# Editing a minibinder against a clostridial DUF1934 protein

The target is a DUF1934 domain-containing protein from Clostridia. The site is built mostly from strands, with adjoining loops and a short helical stretch, and mixes aromatic, aliphatic and polar side chains.

Target sequence: MDMKRVLISIEGTQQNPDGEDSRIEFVTDGLFHFKNGEGGFSYMESELTGMEGTKTSFTVSPLGVIMTREGSLNSRMIFEQGKKHNFLYETPFGSTTMGVNTRSVMVDLDENGGDMEIDYVVDFQHSVVGHNLFKINVREQRDDIGCQI

Starting 94-residue minibinder: SKSFRLYIKPTKDGLVIYDLDKDEEITVEEFIEKFKKHIKSLVEDVLDELEESGEELSEAELILAVLIRFGIIFLLILGLAFAKEVPEVVKERR

Structure prediction before any mutation:
């Protein structure tokens, strides 16, 4: 399976119950493969995220999106439109189960990259703790010297 | 509201962090400093809830409680980077 080197732009927006919004945009290098409506991308986390030594992967299919973290931290979040999935939030300070209710998943990817959005609600012990919109853009990273076709 | 637009690019010489709102390069330490007021507010909220309920938490449990409240977007992006600030805020509250 041939993986393409890509730039991955990730914008996360969280609307908190107390009315304050949080928004972060993050760009990193990664690897990408996508064909016939299936594939994904991955990148290495850094000290900025507090997860240095962790690989984050997004696996995309017609059923939805699975985000995994592997390495110094391990986790799996399932984003399936119209469904709720629990995940184990593990940290060096303890762990808890949290819920992800996915309102919509939009995937507009082809072999060369594109866009993806995940609109979801997170809860803790049956209380909503955030409404999140995750916007992702994937684009090819090309050598400045090589052929551009 | 708290809005952070960062461009984070790996280079041959290390990470470059650029604050897109201020159009300037910043360090990880400068980024953490911008969040200190927010972290302090979250810790104070948790401690106030504990006083009302009479519940006691260990330091690790307190950090986890703050991370849960802080971290939904930041769990995906930044949450653990700020965990070390929680004990410092607790010491300052005394």
């Amino acid at each position: 399976m041939d993986m393409k080197r890509v730039l991955i732009s990730i914008e996360g927006t969280q609307q908190n119950p107390d009315g304050e919004d949080s928004r972060i945009e993050f760009v990193t290098d990664g690897l990408f493969h996508f064909k016939n409506g299936e594939g994904g991308f991955s990148y290495m986390e850094s000290e900025l995220t507090g997860m240095e030594g962790t690989k984050t992967s997004f696996t995309v299919s017609p059923l939805g999106v699975i985000m995994t973290r592997e390495g110094s931290l391990n986790s799996r979040m399932i984003f399936e439109q119209g469904k709720k999935h629990n995940f184990l939030y593990e940290t060096p300070f303890g762990s808890t189960t949290m819920g992800v209710n996915t309102r919509s998943v939009m995937v507009d990817l082809d072999e060369n990259g594109g866009d993806m959005e995940i609109d979801y609600v997170v809860d803790f012990q049956h209380s909503v703790v955030g409404h999140n919109l995750f916007k992702i853009n994937v684009r090819e990273q090309r050598d400045d010297i090589g052929c551009q076709i | 509201s708290k809005s952070f637009r960062l461009y984070i690019k790996p280079t041959k010489d290390g990470l470059v962090i650029y604050d897109l709102d201020k159009d300037e390069e910043i360090t990880v330490e400068e980024f953490i400093e911008k969040f200190k007021k927010h972290i302090k507010s979250l810790v104070e909220d948790v401690l106030d809830e504990l006083e009302e309920s009479g519940e006691e938490l260990s330091e690790a449990e307190l950090i986890l409680a703050v991370l849960i409240r802080f971290g939904i977007i930041f769990l995906l992006i930044l949450g653990l980077a700020f965990a070390k600030e929680v004990p410092e805020v607790v010491k300052e509250r005394r």

Initially, the binder's first strand pairs with the target strand around R23 and E25, while its second and third helices lie against target residues such as I24, Y89 and F93. All structures and binding outcomes here are computed, not measured. Each candidate is made from, and compared with, the best design so far, called the parent.

## 1. I68L

The I68L form of the binder is predicted to grip the target less tightly. In the parent, I68 on the second helix rests against target Y89, T96 and F124. Leucine is similarly hydrophobic, so branching may matter, but the candidate cannot be placed reliably enough to tell.

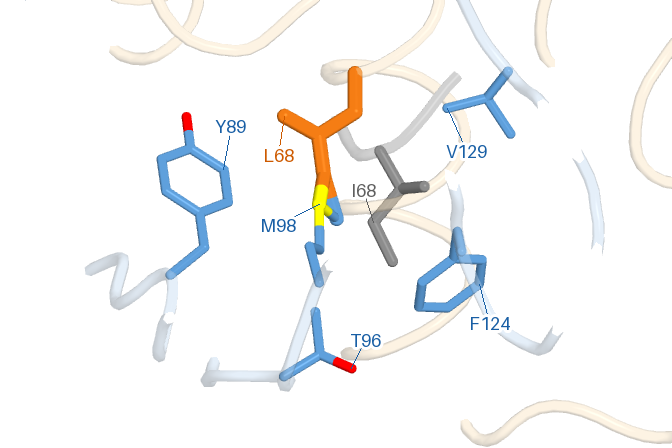
I68L, with the old side chain gray, the new one orange, and target Y89, T96 and F124 blue. The close-ups each come from a single predicted structure, whose polar contacts are dashed; the discussion ignores those that don't recur across predictions.

## 2. L6P+I73S

The prediction flags L6P+I73S for a possible affinity loss. Binder L6 shares a backbone hydrogen bond with target E25, and I73 covers target G12, T13, Q14 and S22. No trustworthy pose emerges. Proline lacks an amide hydrogen for strand pairing and serine sheds hydrophobic bulk, so either could be responsible.

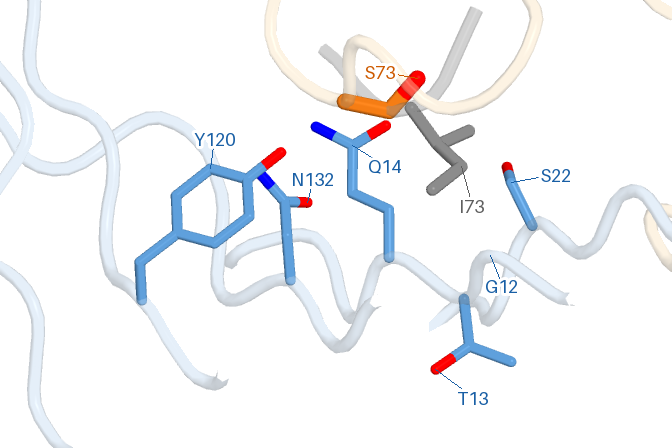
I73S beside target G12, T13, Q14 and S22.

## 3. I72T

I72T is expected to leave the binder holding the target about as tightly. On the second helix, isoleucine's contact with target V122 gives way to glancing contacts with target Q14, Y120, N132 and F134. This partly polar neighborhood seems to tolerate a hydroxyl. The parent stays.

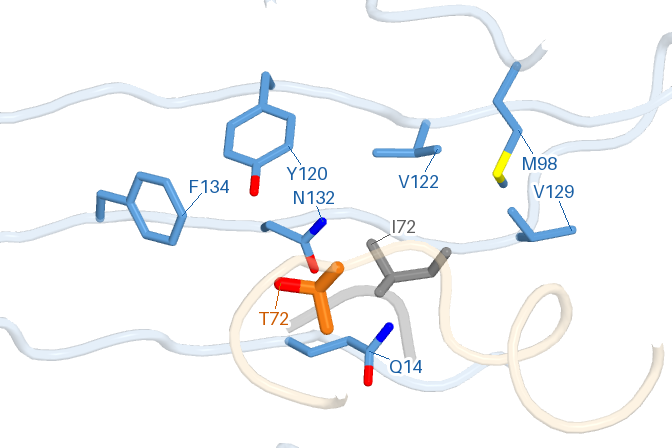
I72T among target Q14, Y120, V122 and N132.

## 4. E61R+I68W

In this binder, E61R+I68W reduces predicted binding. E61, on the second helix, has no persistent target partner, whereas I68 already sits against target aromatics. Tryptophan might crowd them, but the pose is uncertain and the charge reversal could also contribute.

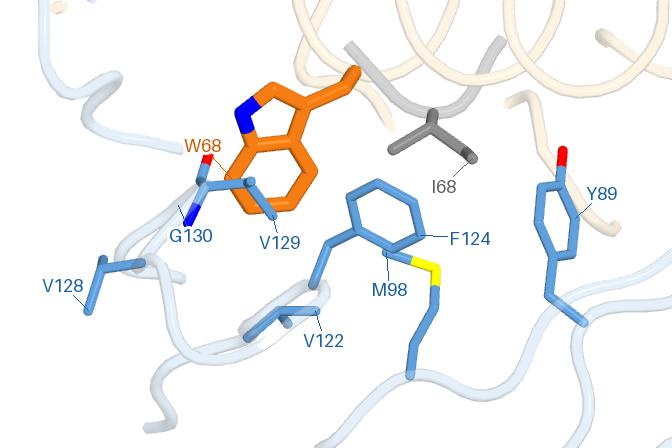
I68W laid onto the earlier pose, near target Y89, M98 and F124.

## 5. I72P

Our model estimates that I72P boosts binding. Proline keeps the contact with target V122 and adds target Y120 and N132, although binder R5 and A60 lose their packing against target R23 and F93, respectively. The compact ring may fit this spot or favor a useful backbone shape. This candidate becomes the parent.

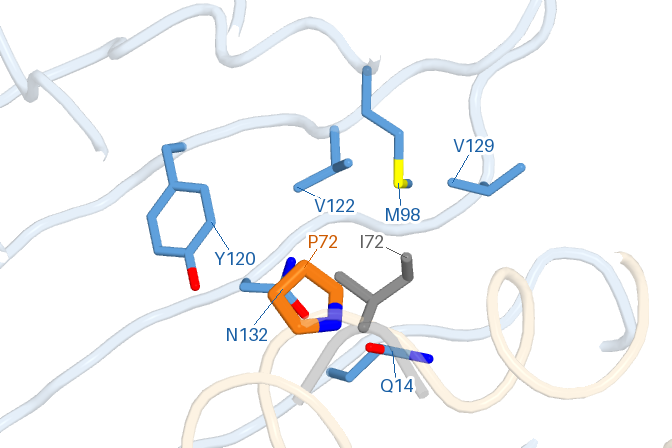
I72P beside target Y120, V122 and N132.

## 6. L76Q

The L76Q form has a weaker predicted grip. Binder L76, on the second helix, leans on target M77 while its backbone hydrogen-bonds to target R69. Glutamine yields no dependable pose, perhaps because burying an amide in this largely hydrophobic patch is costly.

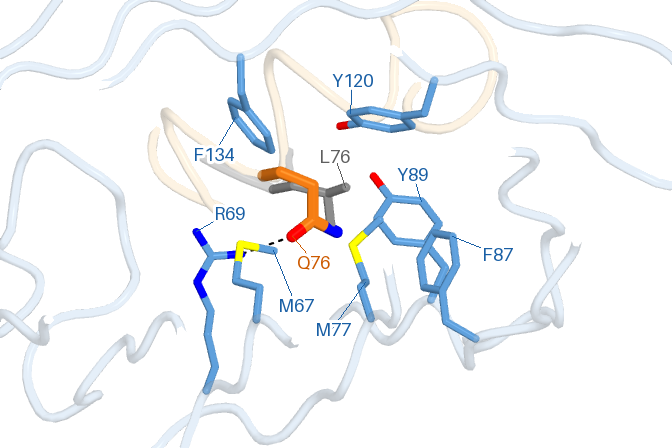
L76Q among target M67, R69, M77 and F134.

## 7. L64F

L64F draws a computed flag for possible affinity loss. Binder L64, on the second helix, meets target Y89 and G94. A larger, rigid ring may fit poorly there, though the predicted complex is too uncertain to show a clash.

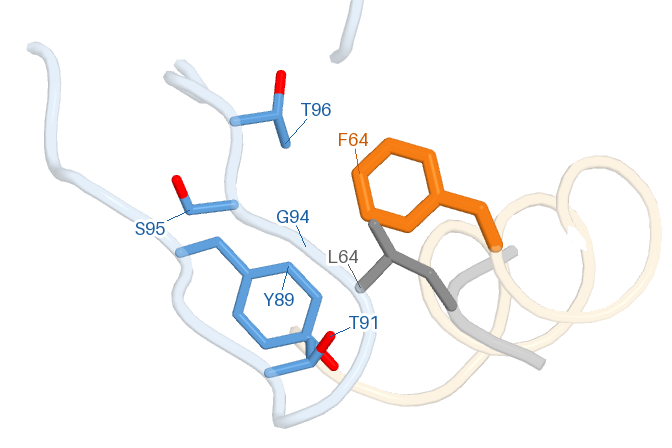
L64F near target Y89, T91 and G94.

## 8. S3D

By prediction, S3D probably leaves the binder attached less tightly. Binder S3, on the first strand, only grazes target R23. Aspartate might seem a natural partner for arginine, but no reliable pose results, and the contacts do not explain the loss.

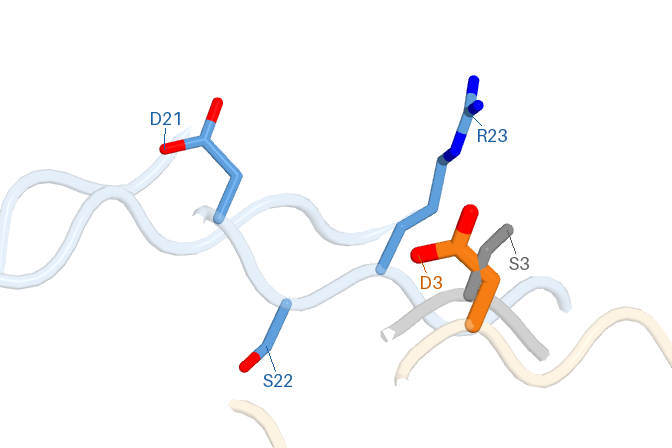
S3D beside target D21, S22 and R23.

## 9. I8M

Here, I8M reduces modelled binding. Both side chains reach target F26 and L48, but the backbone hydrogen bond to target V27 disappears, and binder I73 loses target G12 and T13. Beta-branched isoleucine may hold the first strand in place better than flexible methionine.

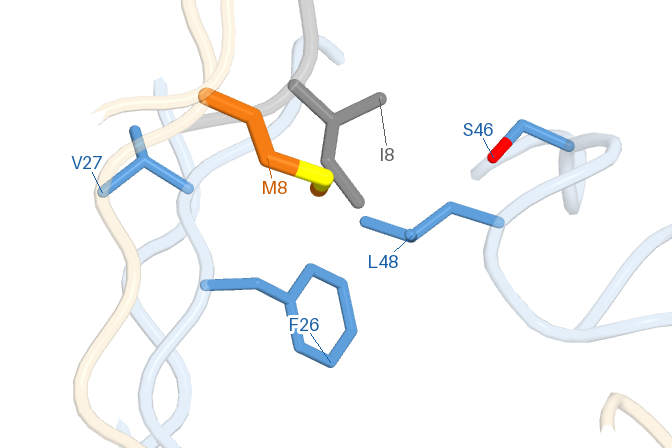
I8M near target F26, V27 and L48.

## 10. P72A

Our model estimates that P72A diminishes binding. Alanine trades proline's packing against target Y120, V122 and N132 for contact with target V129 and a backbone hydrogen bond to target N132. Binder L80 also loses its backbone bond to target T49. Proline apparently offers more than small size.

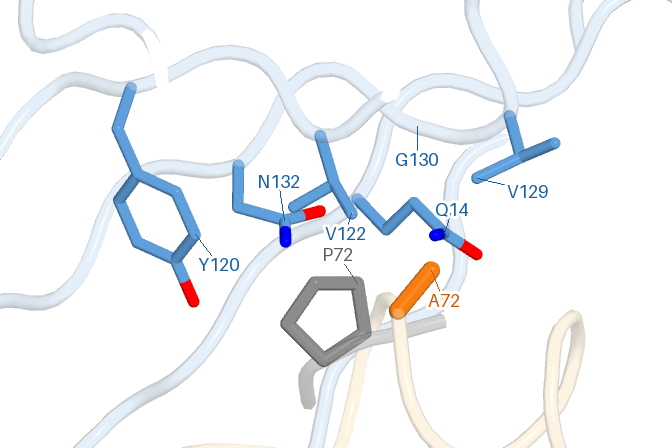
P72A among target Y120, V122, V129 and N132.

## 11. I63A+A81D

The I63A+A81D form is predicted to grip far less tightly. Binder I63 touches target F93, while A81, on the third helix, sits against target T49 and bonds to its backbone. Placement becomes unreliable. Trimming a hydrophobic contact, forcing a charge into close quarters, or both could account for this.

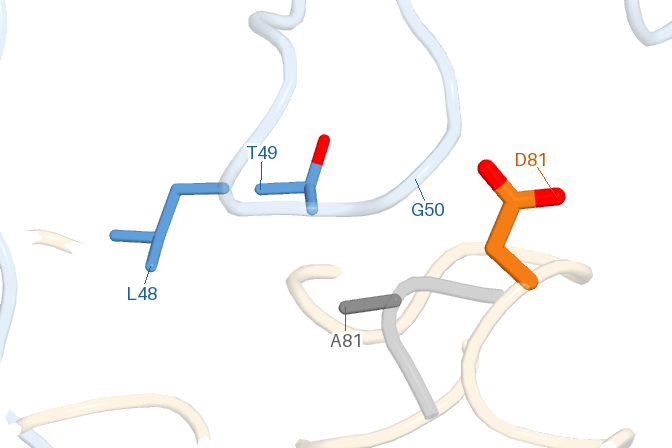
A81D laid onto the earlier pose, beside target L48, T49 and G50.

## 12. L6V+I73F

The prediction flags L6V+I73F for a possible large affinity gain. Valine preserves the backbone bonds to target E25 and V27. Phenylalanine retains target G12, T13, Q14 and I24 and also reaches target S22, N132 and F134.

The pose shifts: binder Y7 gains a hydrogen bond to target D29 and I8 a backbone bond to target T28, while binder L64 and I68 leave target Y89. The ring plausibly fills more space and valine suits a strand, but neither edit is tested alone. Both carry forward into the new parent.

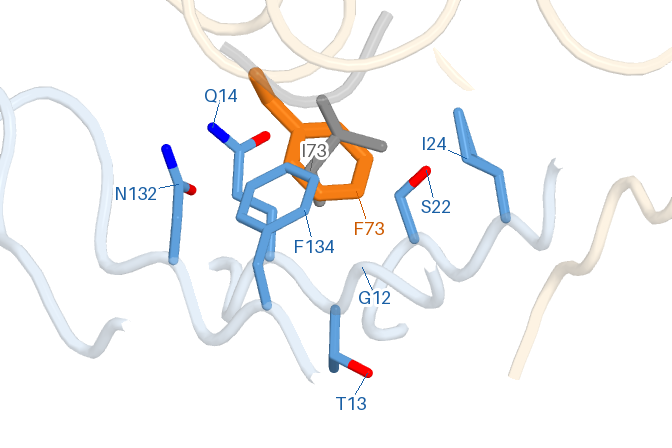
I73F among target G12, Q14, I24, N132 and F134.

## 13. F4M+P10V

F4M+P10V is expected to leave binding much weaker. On the first strand, M4 keeps the backbone bond to target R23 but loses phenylalanine's packing on target I24 and the bond to target E25. V10, like proline, only skims the target. Binder V6 and Y7 also lose hydrogen bonds, suggesting that the strand pairing loosens.

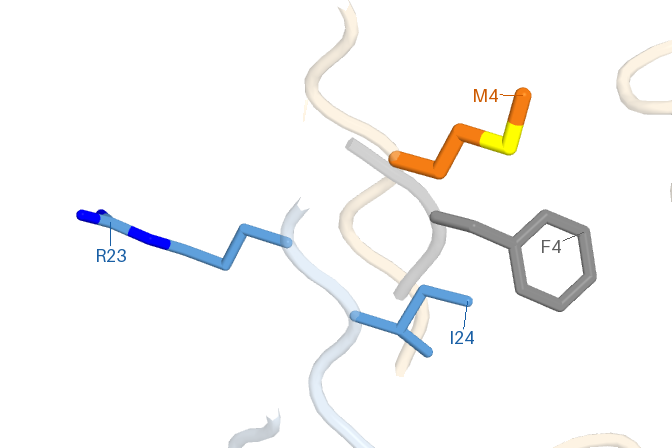
F4M beside target R23 and I24.

## 14. S3T+K9V

In this binder, S3T+K9V sharply reduces predicted binding. Position 3 exchanges packing against target R23 for a brush with target D21, and position 9 loses its faint contacts with target D29 and C147. Binder K2 and F4 lose backbone bonds too, so strand-favoring side chains apparently do not guarantee good pairing.

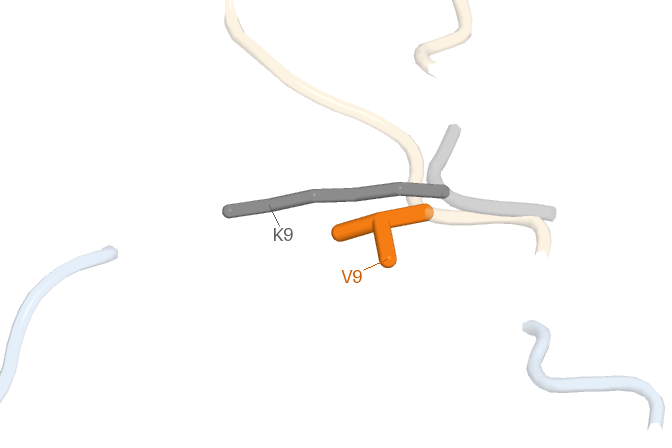
K9V with the old binder laid onto the new pose and no target residue close enough to draw.

## 15. Y7L+G79S

Our model estimates that Y7L+G79S greatly diminishes binding. Binder Y7 spans target L7, V27, T28 and D29, whereas leucine meets only target E25 in a shifted pose. In a binder loop, S79 adds hydrogen bonds to the backbone of target T49, G50 and M51. These seem unable to offset the lost tyrosine contacts and disturbed strand pairing.

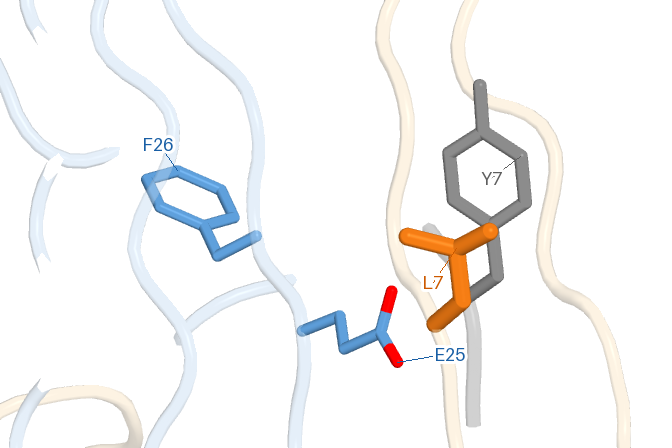
Y7L near target E25 and F26, with the old binder laid onto the new pose.

## 16. P10V+L64F

P10V+L64F draws a computed flag for a possible large affinity loss. Binder position 64 expands from target F93 to much of the Y89 to T96 stretch. Meanwhile, binder V10 pairs with target E25 and V27, formerly the partners of V6. Replacing proline frees a backbone amide, which may let the strand slip out of register.

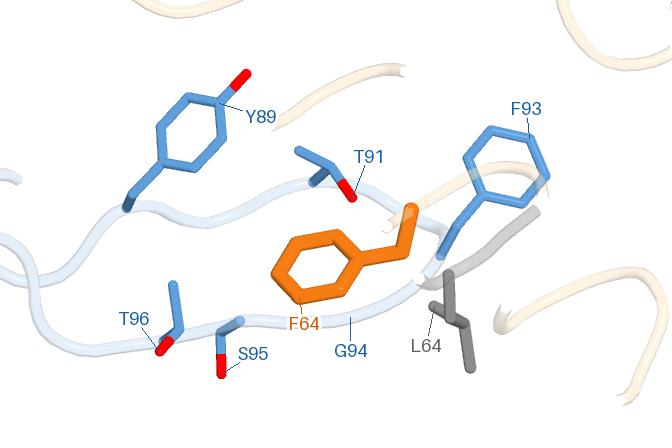
L64F near target Y89, F93 and T96, with the old binder laid onto the new pose.

## 17. Y7R+L64F

By prediction, Y7R+L64F probably leaves the binder holding on far less tightly. Arginine gives up tyrosine's contacts for a salt bridge with target E25, and F64 moves onto target G94, S95 and T96. Binder V6 and I8 now pair with target R23 and E25, a register shift that may cost more than the salt bridge returns.

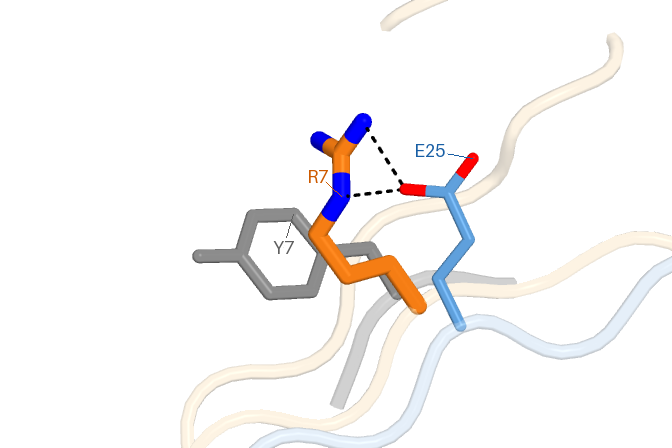
Y7R beside target E25, with the old binder laid onto the new pose.

## 18. I8K+F73N

Here, I8K+F73N reduces computed binding. Lysine abandons target F26 and L48 and merely grazes target V27. Asparagine replaces the ring's broad packing with a backbone hydrogen bond to target N132, and the pose shifts. Losing either hydrophobic anchor could explain the result.

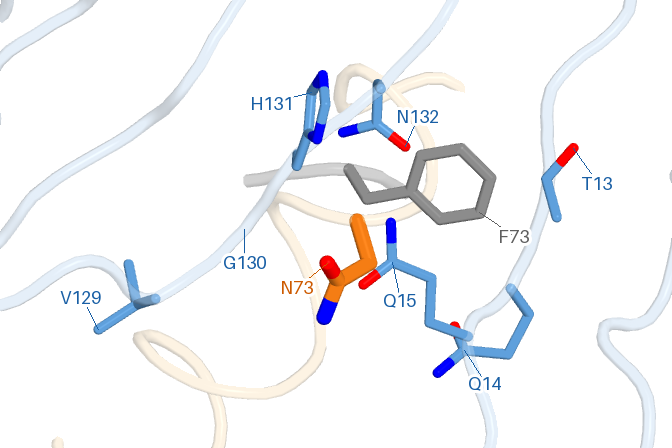
F73N near target T13, Q14 and N132.

## What this target wants from a binder

The best design is candidate 12, carrying L6V+I72P+I73F. It has a confidently modelled interface and is predicted to bind far better than the start.

Final sequence: SKSFRVYIKPTKDGLVIYDLDKDEEITVEEFIEKFKKHIKSLVEDVLDELEESGEELSEAELILAVLIRFGPFFLLILGLAFAKEVPEVVKERR

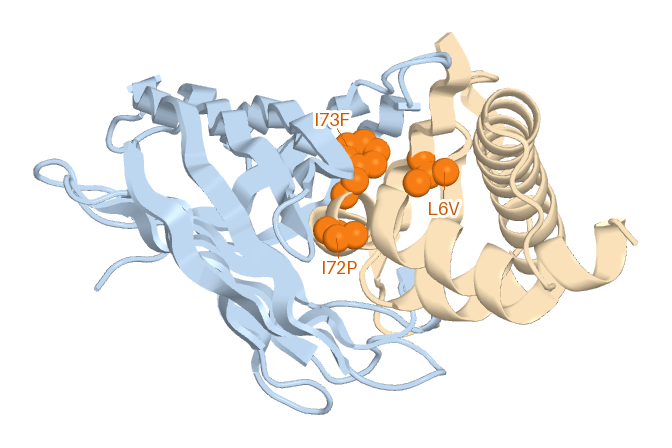
The final complex, with the target pale blue, the binder pale orange and the changed side chains as orange spheres.

The predictions favor a first strand paired in register with target D21 through V27. Its preferred side chains are aromatic F4 against target I24, beta-branched I8 against target F26 and L48, and Y7, which both packs and hydrogen-bonds at target D29. Binder V6 contributes through its backbone.

On the second helix, they favor compact proline at 72 near target V122, an aromatic ring at 73 reaching target F134 (tested only alongside V6), isoleucine at 68, and leucine at 64 and 76. Binder L75 and I77 extend this hydrophobic surface, while L80 and small A81 bond to the backbone of target T49.

The predictions disfavor polar or charged replacements at binder positions 8, 73, 76 and 81, and larger rings at 64 and 68, although several of those lessons rest on paired edits. They also disfavor new local contacts that come at the expense of the strand's register.